Student: The target is methylated-DNA--[protein]-cysteine S-methyltransferase from Pseudomonadota, and the binder is an 81-residue minibinder.
Target sequence: MFDAIIETPIGDLGLQFHQAKLIAVQFLEQQVIPIPFARQPLEVRKITNKIEAFFSFPEDLTHLPYKFFRGTAFQKKVWQALRKIPLGETLTYGQLAEKLNTSARAIGMACRTNPLPVVIPCHRIVAATHLGGYCGHIEGEKLSIKEWLLAHERSSC
Starting binder sequence: MEEEIKELVIEIFREFTRFDIRLKKKGEDSPEEFSEVYKEVLEAIEKVLENSSDEKFKKKVRKNLRKRYERRYKELKRLRR

Here is the predicted structure of the unmutated complex.
Amino acid sequence: MFDAIIETPIGDLGLQFHQAKLIAVQFLEQQVIPIPFARQPLEVRKITNKIEAFFSFPEDLTHLPYKFFRGTAFQKKVWQALRKIPLGETLTYGQLAEKLNTSARAIGMACRTNPLPVVIPCHRIVAATHLGGYCGHIEGEKLSIKEWLLAHERSSC
Amino acid sequence: MEEEIKELVIEIFREFTRFDIRLKKKGEDSPEEFSEVYKEVLEAIEKVLENSSDEKFKKKVRKNLRKRYERRYKELKRLRR
Repeated sequence: MFDAIIETPIGDLGLQFHQAKLIAVQFLEQQVIPIPFARQPLEVRKITNKIEAFFSFPEDLTHLPYKFFRGTAFQKKVWQALRKIPLGETLTYGQLAEKLNTSARAIGMACRTNPLPVVIPCHRIVAATHLGGYCGHIEGEKLSIKEWLLAHERSSC
Repeated sequence: MEEEIKELVIEIFREFTRFDIRLKKKGEDSPEEFSEVYKEVLEAIEKVLENSSDEKFKKKVRKNLRKRYERRYKELKRLRR
């Protein structure tokens, strides 16, 4: 059950909130009937509007109220480190692994479990010679989304 | 005043984005229709930017609009084939 659904150029996004904090973002493969927007709290509507606006004119979203409800301490450490990668920039899996004193494989595994894609910018982590995977996929429609997000962000730099 | 200009620019971009989403959901790949709407959006954006003295913002907006058009137009041309 999603609290809000946003239509975007890369597909529909489902959003879940807890106590006016964003707790999940999910790319939807099928249409889902959304909860009426007017019945959501003001803070939920504000967050939803900022995420929607990103797809029209990109701004950094890492300041939005969110909470990691699930995840190991290591996963959360990785996700919090992703927030420091600026809009329009990238790091390699190896570069972030060095910063966190871990392996590139461990970084990749943690990124696949990111509960807040787009907002927590795992799309900004790439392989040294290619784009890398996205949302647990190494090709297909999800990788297309990563390419779109990176190009979209770079258009404003 | 600059914040109001920024809000107007974002709103114009939102309308352009909504158009593009509808075009994609219809499954009709019309680079010509997209180009026509782009020209209208560009004119509207430039009118709003005339009132701004923030040259960094204006450069960012113009770059974003141009790059967005180029990527999408190329995609629409490819998909029509």
Every structure and binding outcome we discuss is computed; nothing here has been measured at the bench.
The first variant is K6R. K6 sits in the binder's helix 1 and forms a salt bridge with the target's E59. Does K6R render the binder less effective at binding the target?

Tutor: No; it is predicted to be about equally effective, so the starting design stays the incumbent. R6 forms the same salt bridge with E59. Lysine and arginine both carry a positive charge, which probably explains the tie.

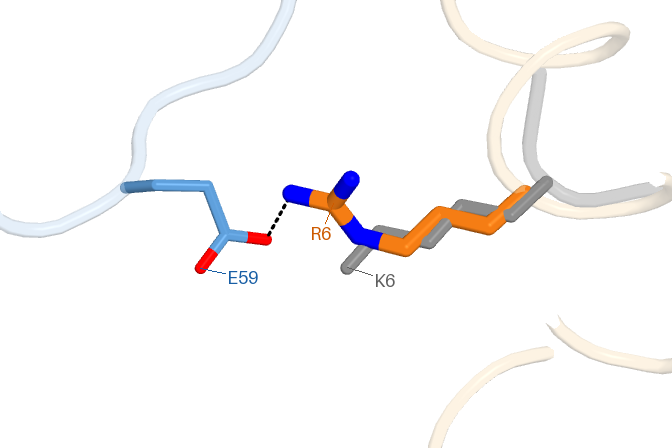
K6R on the binder beside the target's E59, with the old side chain in gray, the new one in orange and the target in blue. These views use one predicted model apiece and draw its polar contacts as dashes; the discussion ignores those that don't recur across predictions.

Student: Next, three changes together in helix 1: F13Y, R18Y and K25H. F13 packs against the target's S56 and F57, R18 only grazes E52, and K25 forms salt bridges with E7 and D12. Can I order this variant without worrying about losing binding?

Tutor: No, binding likely drops, and the predicted loss is large. The incumbent stays. The model gives no reliable placement for this variant, so its new contacts can't be read. One possible reason is that histidine carries much less positive charge than lysine, which would weaken the pairing with E7 and D12. With three changes at once, though, none can be singled out.

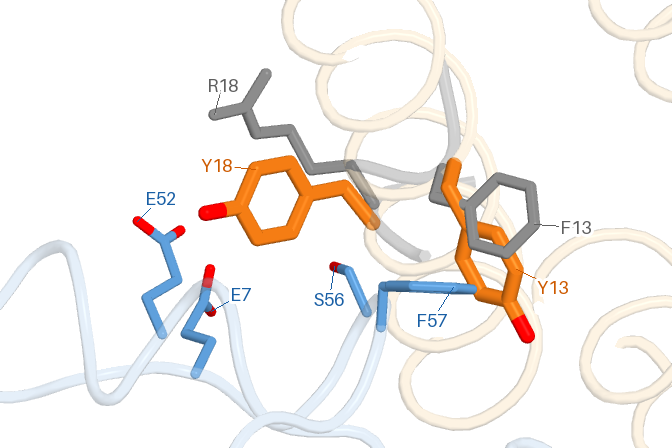
F13Y and R18Y, laid onto the earlier design's pose, near the target's E7, E52, S56 and F57.

Student: Now a single change in helix 3, K67F. K67 packs against the target's S155. Is this binder improved by K67F?

Tutor: It appears not; predicted binding worsens, and the incumbent stays. F67 touches A151 as well as S155. Around it, the binder's R14 gives up its hydrogen bond to the backbone of N49 for a salt bridge with E52, and the binder's own F57 now packs on the target's F57. N64 stops packing on S155 but hydrogen-bonds to it, while R71 loses its hydrogen bond to S155. That is a mix of gains and losses, and it doesn't explain the result.

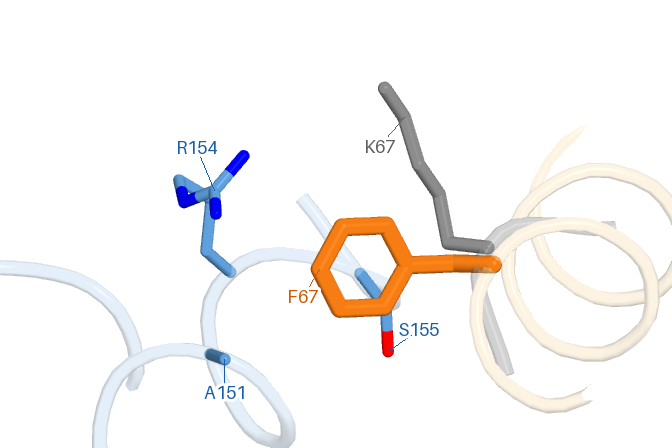
K67F on the binder near the target's A151, R154 and S155.

Student: Back to helix 1 for K6G, I10V and R14F. K6 pairs with E59, I10 lightly brushes A53, and R14 hydrogen-bonds to the backbone of N49. Is this combination likely to strengthen binding?

Tutor: No, it probably weakens it, by a wide margin in the predictions. The incumbent stays. Again there is no trustworthy pose, so the new contacts are unknown. Glycine has no charge to offer E59, which may be part of the problem, but the three changes share the blame.

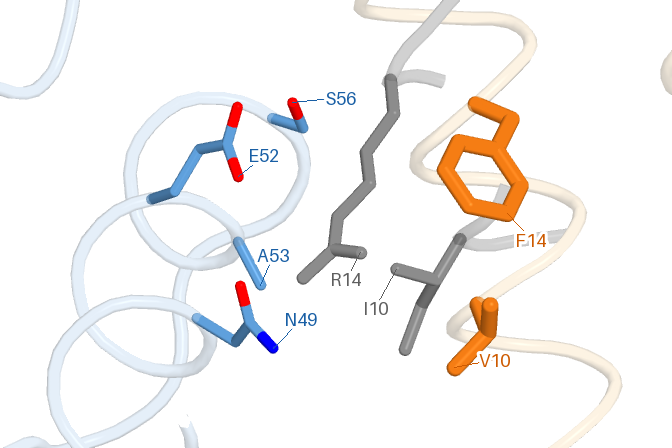
I10V and R14F, laid onto the earlier design's pose, near the target's N49, E52, A53 and S56.

Student: Then F13L alone. F13 packs on the target's S56 and F57. Does F13L render the binder less effective at binding the target?

Tutor: No, more effective, according to the predictions. F13L is carried forward, and this variant becomes the incumbent. L13 still packs on F57 but no longer on S56. I10 now packs on F57 too, and R14 hydrogen-bonds to N49 and forms a salt bridge with E52. In exchange, N64's packing on S155 and R71's hydrogen bond to S155 are gone. Leucine is smaller than phenylalanine yet still nonpolar, so it may leave room for neighbors while keeping a greasy contact with F57.

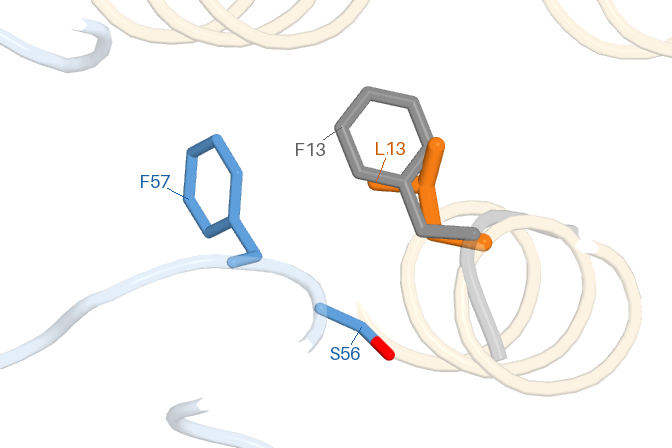
F13L on the binder beside the target's S56 and F57.

Student: On that incumbent, three helix 3 changes: K60R, N64S and R71F. K60 packs on F57 and S156. N64 packs on F57, shares a backbone-to-backbone hydrogen bond with S155, and also hydrogen-bonds to S155 and S156. R71 packs on A151. Can I order this variant without worrying about losing binding?

Tutor: No, binding likely drops, so the incumbent stays. R60 looks busy: it packs on F57, hydrogen-bonds to the backbone of P58 and S156, and forms a salt bridge with E59. S64 keeps only packing, on F57 and S156, and F71 has no lasting contact with the target. The lost contacts at 64 and 71 may outweigh what R60 gains, but the changes weren't separated.

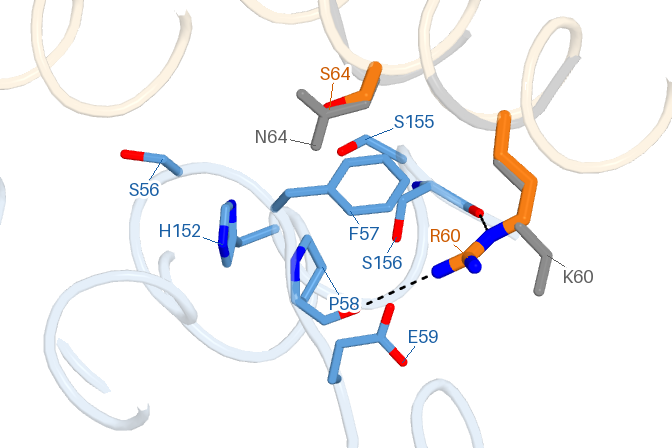
K60R and N64S on the binder near the target's S56, F57, P58, E59, H152, S155 and S156.

Student: The next variant combines R14F, K60L and R71D. R14 hydrogen-bonds to N49, pairs with E52 and packs on A53; K60 packs on F57 and S156; R71 packs on A151. Is this binder improved by the three changes?

Tutor: It appears not; binding is predicted to worsen greatly. The incumbent stays, and the model can't place this variant with confidence. All three positions lose a positive charge, and one becomes negative. That may sit badly with a target surface that includes E52 and E59, though no one change can be blamed.

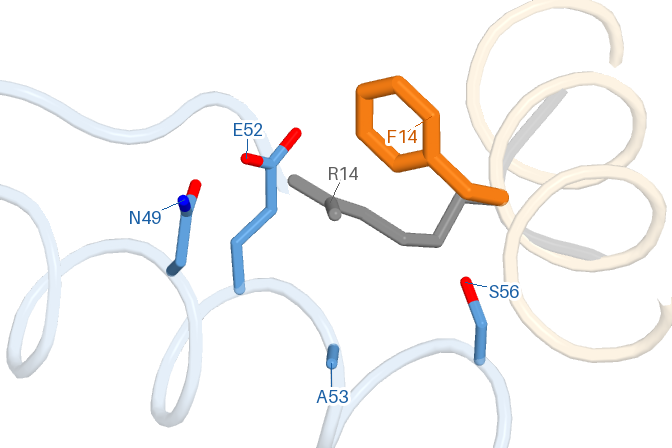
R14F, laid onto the earlier design's pose, near the target's N49, E52, A53 and S56.

Student: What about T17L, I21F and K63Y? T17 packs on P9 and hydrogen-bonds to S56. I21 packs on E7, T8 and P9. K63, in helix 3, packs on S155 and hydrogen-bonds to the backbone of C157. Is this variant likely to strengthen binding?

Tutor: No, it probably weakens it, and the predicted drop is large. The incumbent stays. There is no dependable pose to inspect. Leucine can't make a side-chain hydrogen bond to S56 as threonine does, which is one plausible cost among three untested separately.

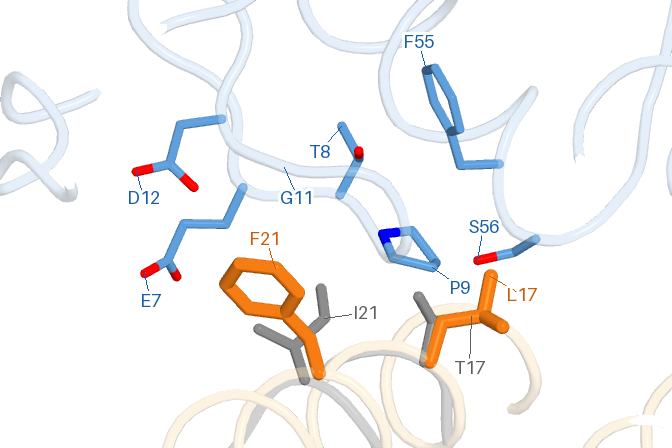
T17L and I21F, laid onto the earlier design's pose, near the target's E7, T8, P9, G11, D12, F55 and S56.

Student: Now R14K, K60E and K67R. R14 touches N49, E52 and A53 as before, K60 packs on F57 and S156, and K67 packs on S155. Does this variant render the binder less effective at binding the target?

Tutor: No; it is predicted to be about equally effective, so the incumbent stays. K14 only packs on E52, and E60 only on F57. R67 still packs on S155 and adds a hydrogen bond to the backbone of R154. Nearby, N64 packs on S155 again and R71 regains its hydrogen bond there, while K63's packing and N64's hydrogen bond to that residue disappear. The gains and losses may simply cancel.

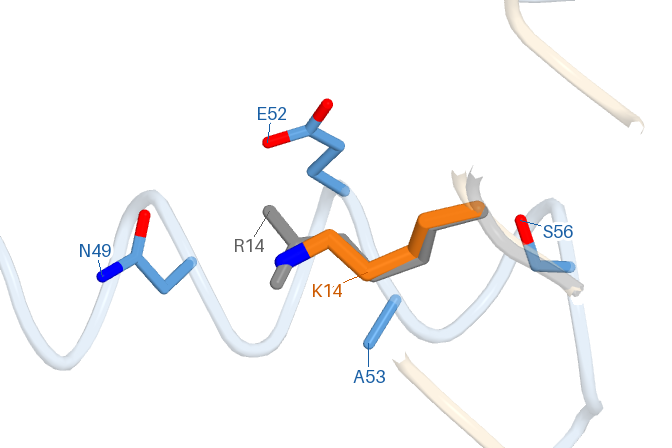
R14K on the binder near the target's N49, E52, A53 and S56.

Student: Then three greasy replacements: K6L, I10L and K60I. K6 pairs with E59, I10 packs on F57, and K60 packs on F57 and S156. Can I order this variant without worrying about losing binding?

Tutor: No, binding likely drops, by a large predicted margin. The incumbent stays. The binder shifts on the target: L6 merely skims N49 and A53, L10 moves onto N49, E52 and A53, and I60 keeps only F57. The binder's E3 and E7 now hydrogen-bond to N49, and its E7 also pairs with the target's R45. However, R14 loses N49 and A53, and T17 loses its hydrogen bond to S56. Uncharged leucine can't replace lysine's salt bridge with E59, which may contribute.

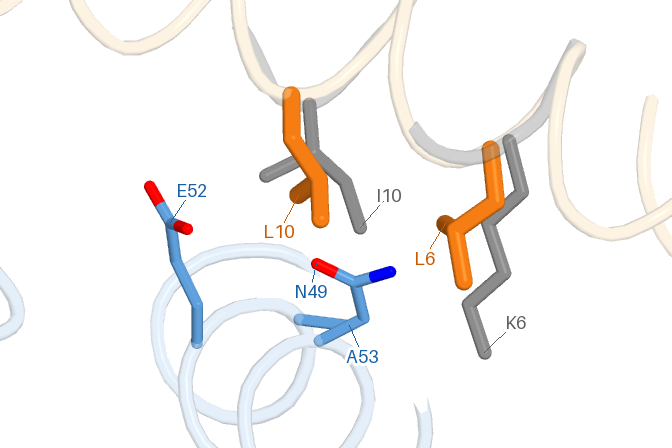
K6L and I10L on the binder, with the old binder laid onto the new pose, near the target's N49, E52 and A53.

Student: K6R returns, this time with R14M and K60R. K6 pairs with E59; R14 hydrogen-bonds to N49, pairs with E52 and packs on A53; K60 packs on F57 and S156. Is this binder improved by the three changes?

Tutor: It appears so, on the predictions. All three are carried forward in the new incumbent. R6 keeps the salt bridge with E59. M14 gives up the polar contacts but packs on E52 and A53. R60 packs on F57 and hydrogen-bonds to the backbone of P58 and S156. K25 loses its salt bridge with D12. Arginine's added hydrogen bonds at 60 may help, but the credit belongs to the set.

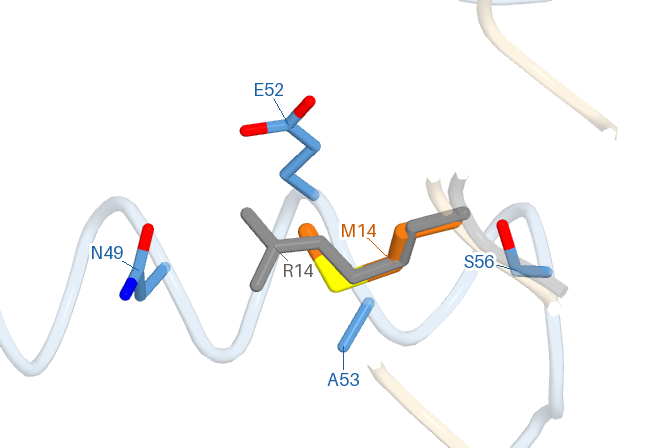
R14M on the binder near the target's N49, E52, A53 and S56.

Student: Next, N64A alone. N64 packs on F57, shares the backbone-to-backbone hydrogen bond with S155, and hydrogen-bonds to S156. Is N64A likely to strengthen binding?

Tutor: No, it is probably neutral, and the incumbent stays. A64 loses the hydrogen bond to S156 but packs on F57 and S156, and the backbone link to S155 survives. That preserved link may be why so little changes.

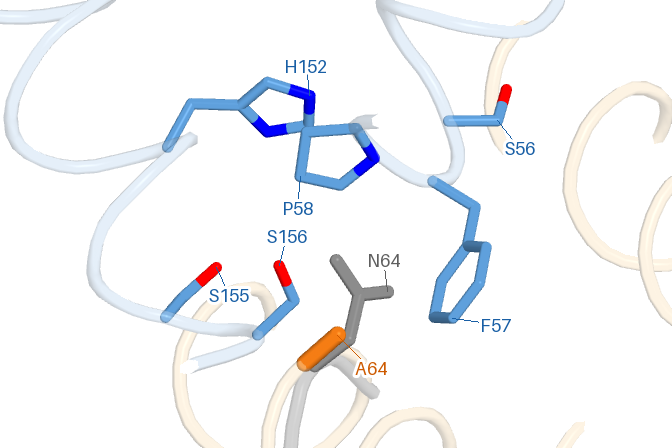
N64A on the binder near the target's S56, F57, P58, H152, S155 and S156.

Student: Now I21L, F57I and N64M. I21 packs on E7, T8 and P9; the binder's F57 packs on the target's F57; N64 makes the contacts we just described. Does this variant render the binder less effective at binding the target?

Tutor: Yes, less effective, the model predicts, so the incumbent stays. L21 loses P9, I57 still packs on the target's F57, and M64 packs on S56 and F57 without any of N64's hydrogen bonds. K24 also loses its hydrogen bond to the backbone of P9, and K63 its packing on S155. The weaker hold around P9 may matter, but the effect can't be divided among the changes.

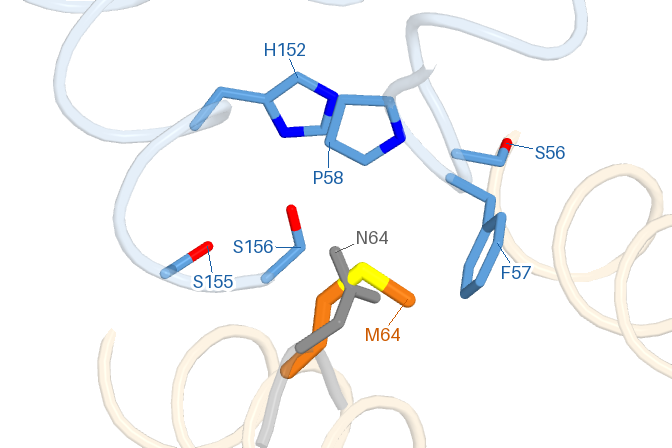
N64M on the binder near the target's S56, F57, P58, H152, S155 and S156.

Student: The next variant joins K63G, N64A and K67F. K63 packs on S155 and C157 and hydrogen-bonds to the backbone of C157. N64 is as before, and K67 packs on S155. Can I order it without worrying about losing binding?

Tutor: Yes, binding should improve, according to the predictions. All three changes go forward in the new incumbent. G63 and A64 make only light contact, but F67 packs on W148, A151, H152 and S155. R60 packs on S156, and R68 reaches P9 and W148. An aromatic side chain plausibly suits a patch containing W148 and H152. K67F alone looked worse in the starting design, so its value seems to depend on what surrounds it.

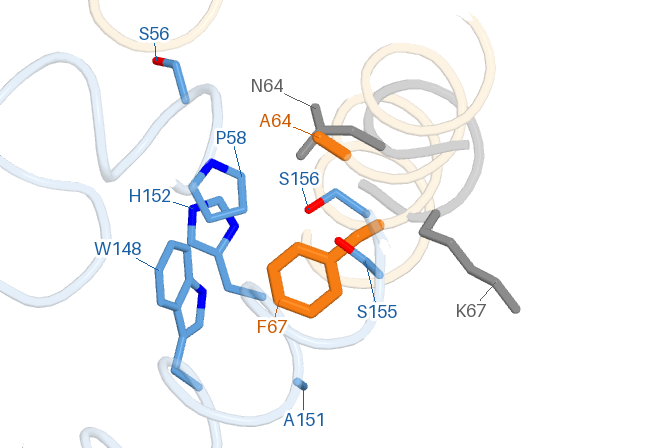
N64A and K67F on the binder near the target's S56, P58, W148, A151, H152, S155 and S156.

Student: And R71P? R71, in helix 3, packs on W148. Is this binder improved by R71P?

Tutor: It appears not; predicted binding worsens, and the incumbent stays. P71 has no lasting contact with the target. Proline's short side chain probably can't replace arginine's reach to W148.

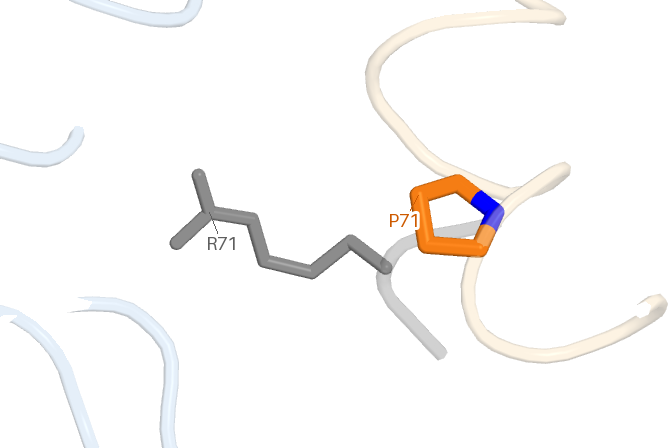
R71P on the binder, with the old binder laid onto the new pose; no target residue is close enough to be drawn.

Student: Last, P31A, in helix 2. P31 has no steady contact with the target. Is P31A likely to strengthen binding?

Tutor: No, it is probably neutral, and the incumbent stays. A31 doesn't touch the target either, which fits the result, although R68 loses its packing on W148.

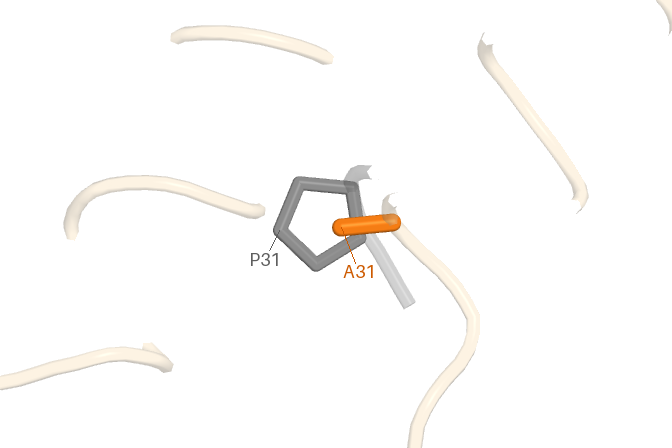
P31A on the binder; no target residue is close enough to be drawn.

Student: So which design finishes best?

Tutor: The variant that brought in K63G, N64A and K67F, on top of F13L, K6R, R14M and K60R. It is predicted to bind far better than the starting design.
Final binder sequence: MEEEIRELVIEILMEFTRFDIRLKKKGEDSPEEFSEVYKEVLEAIEKVLENSSDEKFKKRVRGALRFRYERRYKELKRLRR

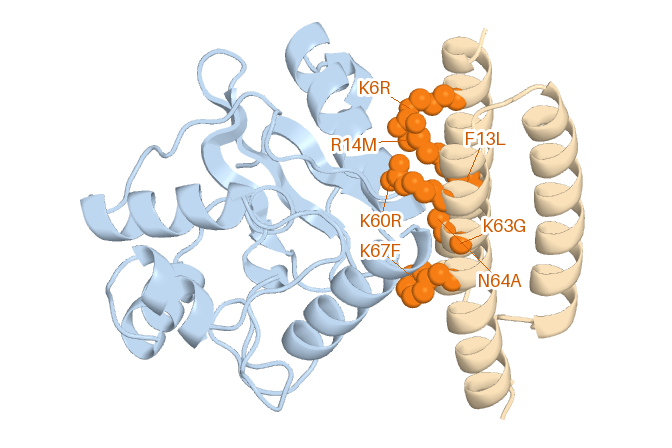
The whole final complex, with the target in pale blue, the binder in pale orange, and the side chains that differ from the start as orange spheres.

Student: What does this target want from a binder?

Tutor: The predictions favor a helix 1 that is greasy in the middle and positively charged where it meets acids. Position 13 favors leucine, the one gain here isolated to a single change. Position 6 favors lysine or arginine opposite E59; glycine and leucine appear only in variants that lose badly. Keep K25 facing E7, T17 for P9 and S56, and I21 for E7, T8 and P9, since every variant altering them does worse, always in company. Position 14 accepts methionine in a winning set, while phenylalanine appears only in heavy losses.

In helix 3, arginine at 60 is promising but unproven alone: it appears in both a gain and a loss, and even glutamate is tolerated in one neutral set. Position 64 tolerates alanine. Phenylalanine at 67 can cover W148, A151 and H152, but the surrounding residues seem to decide whether it helps. Keep R71, whose replacement by proline alone is predicted to hurt.

Avoid stripping positive charge opposite E7 and E59, and avoid assuming that a greasier side chain is always better. Where changes came together, test them singly before trusting any one of them.